User: A tryptophan sits on a helix in this site, with acidic and hydrophobic residues nearby. The target is a VHS domain-containing protein from Euteleosteomorpha: SNTGKSHFLTALEYATSSSLQSEDWALNMDICDIINETEEGPRDSYKAIKKRIVGNKNFREVMLALTVSVTFTSLIHHTFSFSS
The starting binder is an antibody Fv: VH: DVQLQESGPSLVKPSQTLSLTCSVTGDPSIVMVYSWIRKFPGNRLEYMGYVVIDGNTKYNPSLKSRISITRDTSKNQYYLDLNSVTTEDTATYYCANTHRYYWGQGTLVTVSA VL: DIVLTQSPATLSVTPGNSVSLSCRASQSIEIVLHWYQQKSHESPRLLIKFASFLKSGIPSRFSGSGSGTDFTLSINSVETEDFGMYFCQQVPSSNKTFGGGTKLEIK
How do they meet?

Reply: Every structure and binding verdict here is computed, not measured. Numbering is sequential along each chain; H: and L: mark the binder's heavy and light chains, and unprefixed residues are the target's. The heavy chain surrounds that tryptophan, W25, along with A26 and M29. The light chain covers H7 to Y14 and the helical stretch from L27 to E37.

User: Assess whether L:K96R damages binding.

Reply: It doesn't; predicted binding is stable. In CDR-L3, lysine forms a salt bridge with D24, and arginine reaches D30 as well. The extra pairing brings no clear benefit, so the starting design remains the baseline.

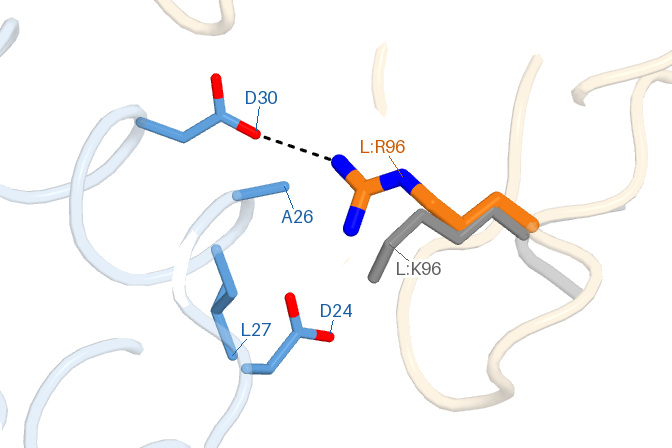
L:K96R near D24 and D30, with the old side chain gray, the new one orange and target residues blue. The close-ups each come from a single predicted structure, whose polar contacts are dashed; the description keeps to bonds found in a majority of the models.

User: Could L:P92H weaken the interaction?

Reply: Unlikely; it should strengthen it. This CDR-L3 proline only rests against Y14. Histidine keeps that contact and hydrogen-bonds to Y14 through both side chain and backbone, plausibly helped by the backbone NH that proline lacks. This variant becomes the baseline.

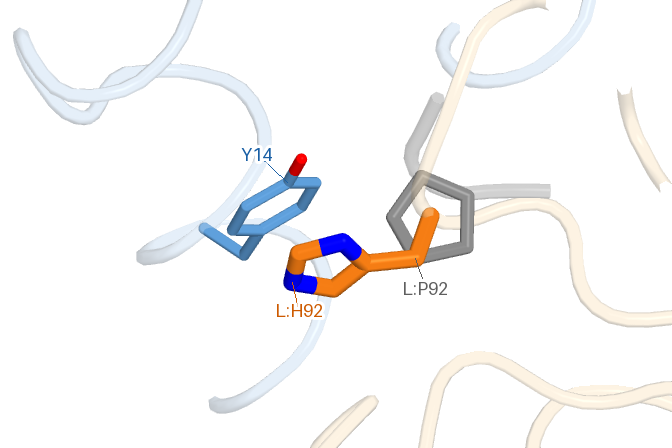
L:P92H beside Y14.

User: Does L:F50W reduce the binder's hold?

Reply: Yes, the predicted hold is greatly reduced. The CDR-L2 phenylalanine nestles among A11, L27, D30, I31 and I34. Tryptophan yields no reliable docking, perhaps because it is too bulky for that space.

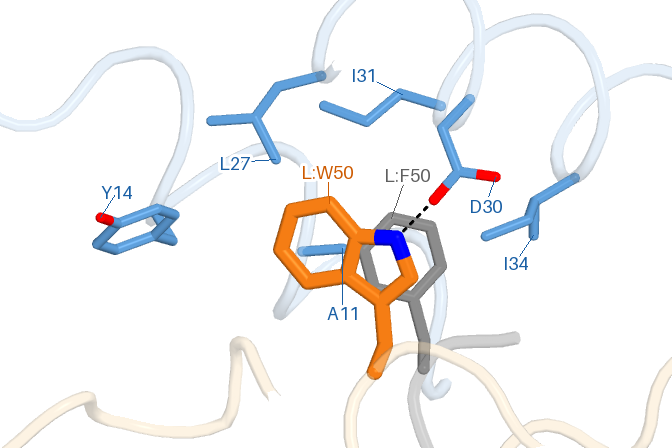
L:F50W among A11, L27, I31 and I34.

User: Report the expected outcome of L:F50Y relative to the baseline.

Reply: Likely severely impaired, with no trustworthy pose. Tyrosine adds only a hydroxyl, which suggests that this mostly hydrophobic pocket has little room for extra atoms or polarity.

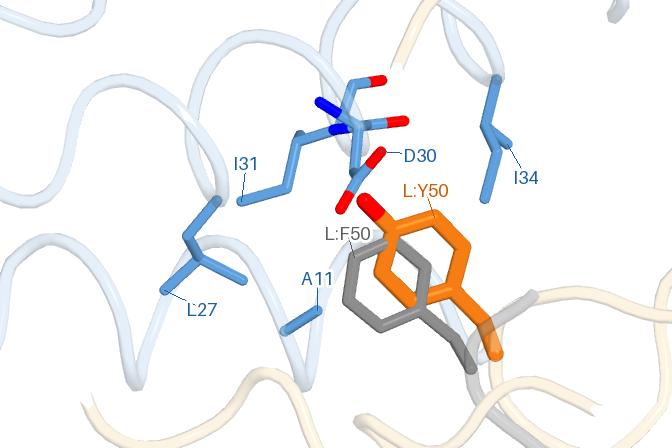
L:F50Y overlaid on the baseline pose, near A11, L27 and I31.

User: Is L:K55M expected to keep, gain or lose binding?

Reply: It is expected to keep it. The CDR-L2 lysine has no consistent target contact in the baseline, and methionine only grazes D33, so little seems at stake. The baseline stands.

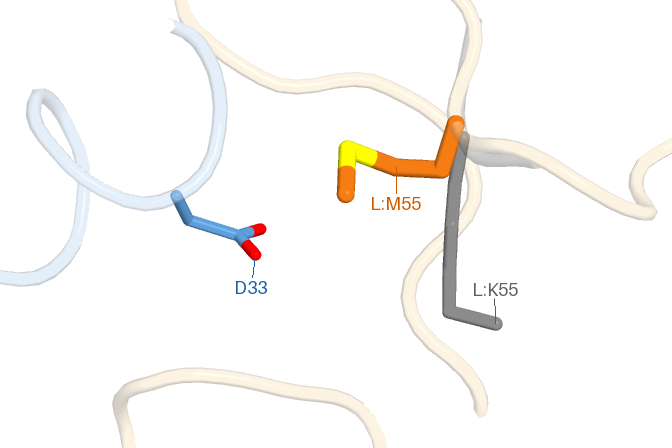
L:K55M near D33.

User: Rank L:H34L against the baseline: which binds more strongly?

Reply: The baseline, by a wide predicted margin. This CDR-L1 histidine lies against D30 and hydrogen-bonds to it. Leucine cannot make that bond, and the model finds no dependable arrangement, possibly because the carboxylate loses a polar partner.

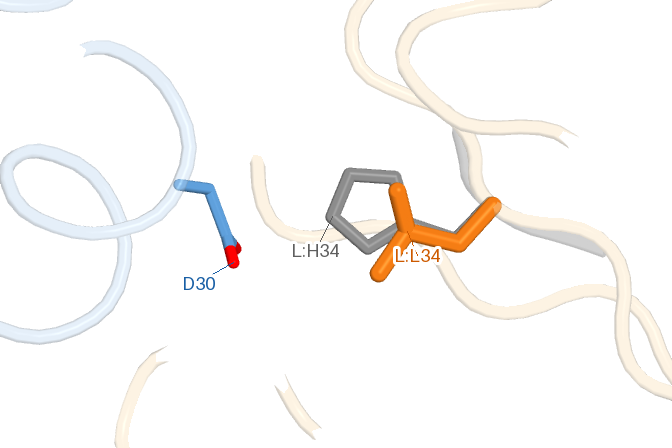
L:H34L overlaid on the baseline pose, beside D30.

User: Assess whether H:H99L damages binding.

Reply: It doesn't; computed binding is about the same. The CDR-H3 histidine touches M29 and D33, and leucine keeps both while adding L75. The imidazole seems dispensable here, but the mutation isn't carried forward.

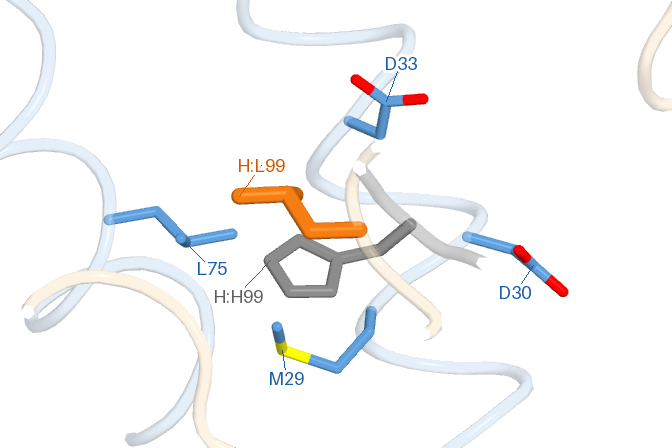
H:H99L near M29, D33 and L75.

User: Could L:F50K weaken the interaction?

Reply: Yes, it likely weakens it drastically, leaving no credible complex. Although D30 is close, lysine trades the ring for a flexible, charged chain amid L27, I31 and I34. With tryptophan and tyrosine also faring badly, the pocket appears to select for both shape and nonpolar character.

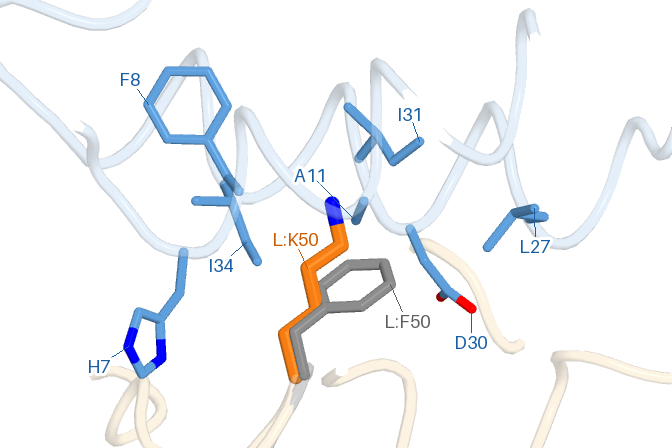
L:F50K overlaid on the baseline pose, near L27, D30, I31 and I34.

User: Does H:Y50W reduce the binder's hold?

Reply: Yes, the modelled hold drops steeply. The CDR-H2 tyrosine lies against W25 and A26 and hydrogen-bonds to the W25 backbone. Tryptophan gives no settled pose; its greater bulk and missing hydroxyl could each be responsible.

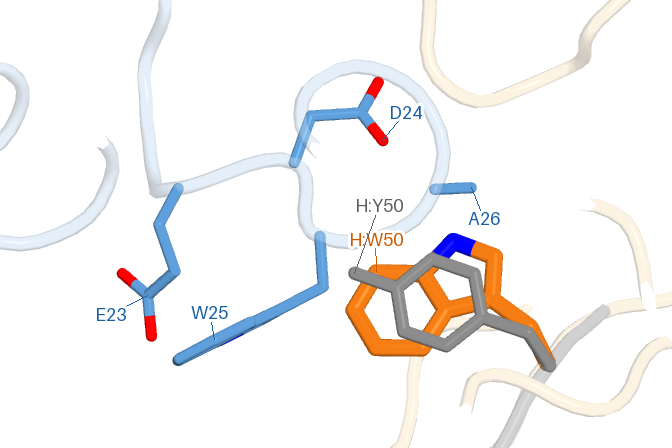
H:Y50W beside W25 and A26.

User: Report the expected outcome of H:I30N + L:H92F.

Reply: Likely comparable to the baseline, which stays. In CDR-H1, isoleucine contacts L75 and H78, whereas asparagine only brushes M29 and L75. At L:92, phenylalanine loses the side-chain hydrogen bond to Y14 but keeps the packing and the backbone bond. Those may matter more than the imidazole, though the paired mutations could mask each other.

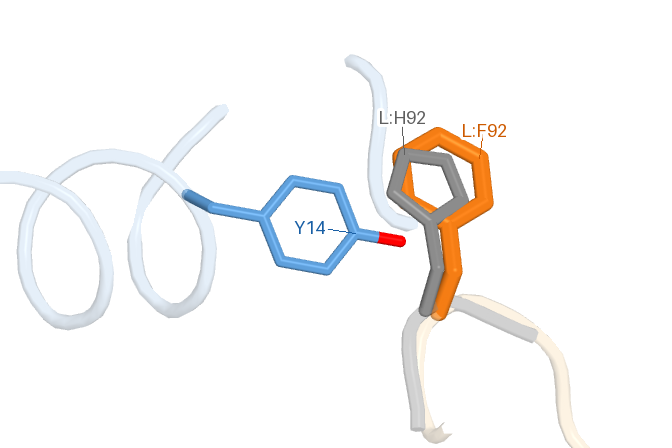
L:H92F beside Y14.

User: Is H:P28F + L:F50Y expected to keep, gain or lose binding?

Reply: It is expected to lose heavily, with no convincing docking. The CDR-H1 proline has no stable target contact. L:F50Y is already very damaging alone, so it probably suffices to explain this.

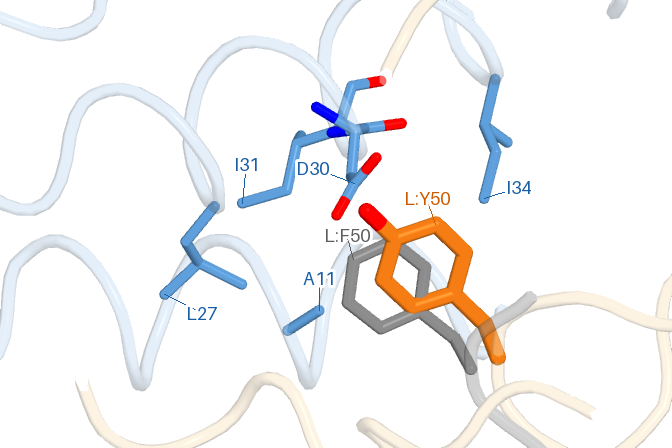
L:F50Y overlaid on the baseline pose, among A11, L27 and I34.

User: Rank L:F50Y + L:L54R against the baseline.

Reply: The baseline is predicted to bind far more strongly. L:L54, in CDR-L2, makes no lasting target contact, and arginine there doesn't restore a reliable pose with tyrosine at L:50. Its own effect remains unknown.

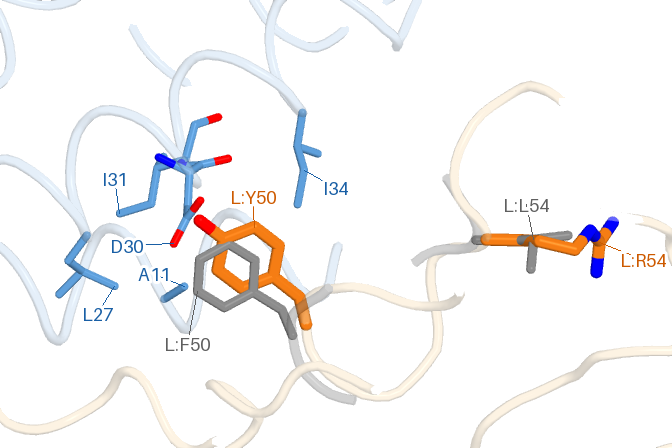
L:F50Y + L:L54R overlaid on the baseline pose, with L27, D30 and I34.

User: Assess whether H:V33T + H:Y50R damages binding.

Reply: It does; predicted binding suffers badly, and the pose becomes uncertain. The CDR-H1 valine contacts W25, A26 and M29, next to the tyrosine's patch. Threonine adds polarity to this hydrophobic surface, while arginine replaces the ring and hydroxyl with a charge. Either could be to blame.

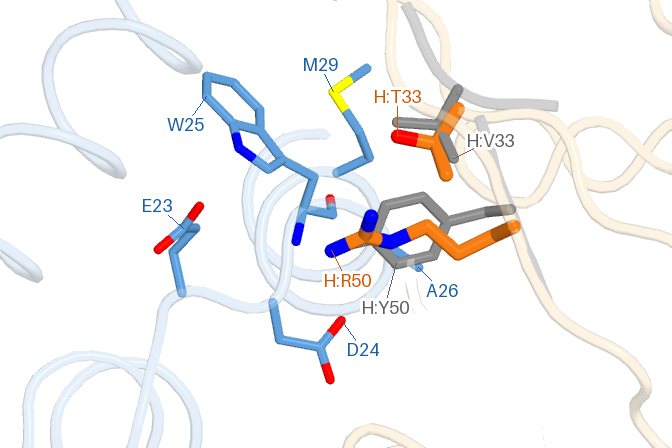
H:V33T + H:Y50R overlaid on the baseline pose, near W25, A26 and M29.

User: Could L:I31V weaken the interaction?

Reply: Unlikely; it should strengthen it. In the baseline, this CDR-L1 isoleucine contacts T10 and A11. Valine keeps both and adds H7, while the L:F50 backbone gains a hydrogen bond to H7. The smaller side chain may let the helix settle closer. The mutation joins L:P92H in the baseline.

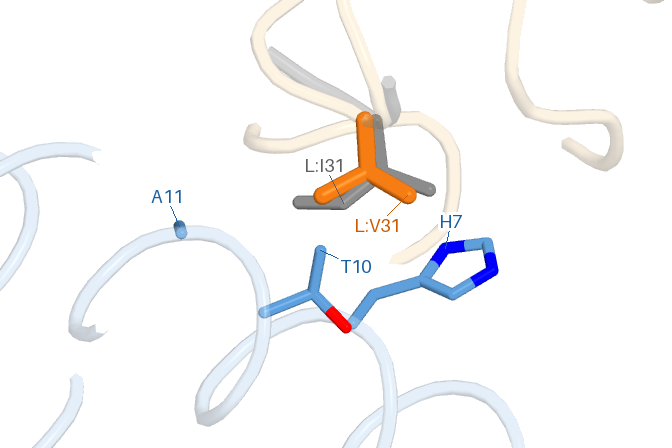
L:I31V near H7, T10 and A11.

User: Does H:D27M + L:V32Y reduce the binder's hold?

Reply: Yes, the predicted hold is much weaker, with no reliable placement. H:D27, in CDR-H1, has no regular target contact, whereas L:V32, in CDR-L1, rests on Y14. Tyrosine might crowd that spot, but this trial doesn't separate the mutations.

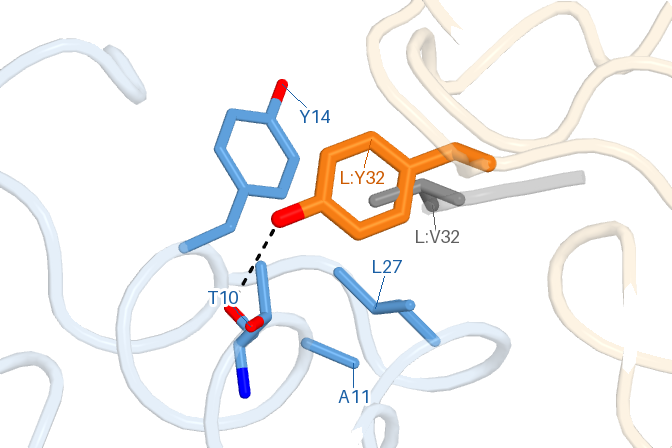
L:V32Y near A11, Y14 and L27.

User: Report the expected outcome of L:V32L + L:K96R.

Reply: Likely improved, and both are kept. Leucine retains Y14 and extends to A11. Arginine trades the D24 salt bridge for one with D30 and leans on A26, while L:K49 gains a hydrogen bond to the D30 backbone. L:K96R alone looks neutral in the starting design, which hints at a role for leucine, but L:V32L is never tested alone.

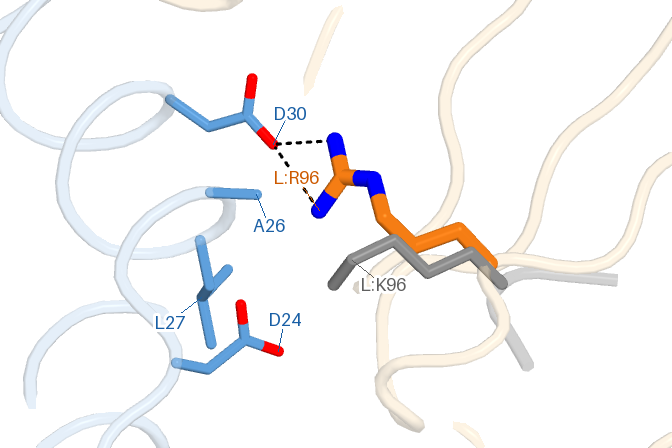
L:K96R among D24, A26 and D30.

User: Which design is best overall?

Reply: The one carrying L:I31V + L:V32L + L:P92H + L:K96R, with a confidently modelled interface and predicted binding far better than the start: VH: DVQLQESGPSLVKPSQTLSLTCSVTGDPSIVMVYSWIRKFPGNRLEYMGYVVIDGNTKYNPSLKSRISITRDTSKNQYYLDLNSVTTEDTATYYCANTHRYYWGQGTLVTVSA VL: DIVLTQSPATLSVTPGNSVSLSCRASQSIEVLLHWYQQKSHESPRLLIKFASFLKSGIPSRFSGSGSGTDFTLSINSVETEDFGMYFCQQVHSSNRTFGGGTKLEIK

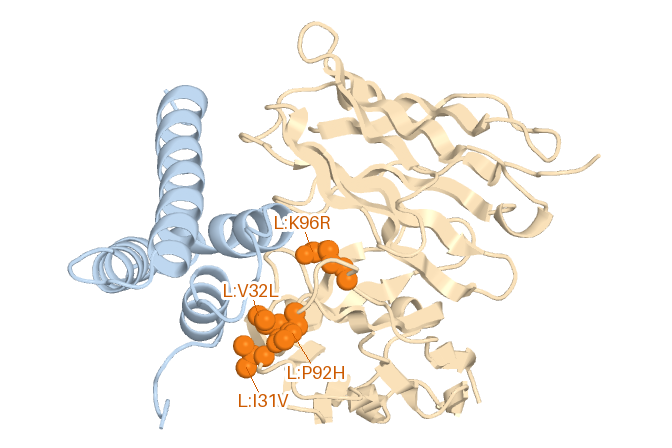
The final complex, target pale blue and binder pale orange, with side chains that differ from the start as orange spheres.

User: What does this target want from a binder?

Reply: The predictions favor phenylalanine at L:50 in the pocket lined by A11, L27, I31 and I34, and tyrosine at H:50 against W25, with hydrophobic H:V33 nearby. They favor a hydrogen-bonding histidine at L:34 for D30. Positive L:K49, L:K55 and L:R96 meet the acidic D30, D33 and E37 in the final model, though L:55 and L:96 each tolerate another residue.

Along the helix from H7 to Y14, they favor compact valine at L:31, probably leucine at L:32, and a ring at L:92 whose backbone can bond to Y14. They disfavor added bulk or polarity at L:50, tryptophan at H:50 and a nonpolar replacement at L:34. Tyrosine at L:32, threonine at H:33 and arginine at H:50 are also suspect, though each appears only alongside another mutation.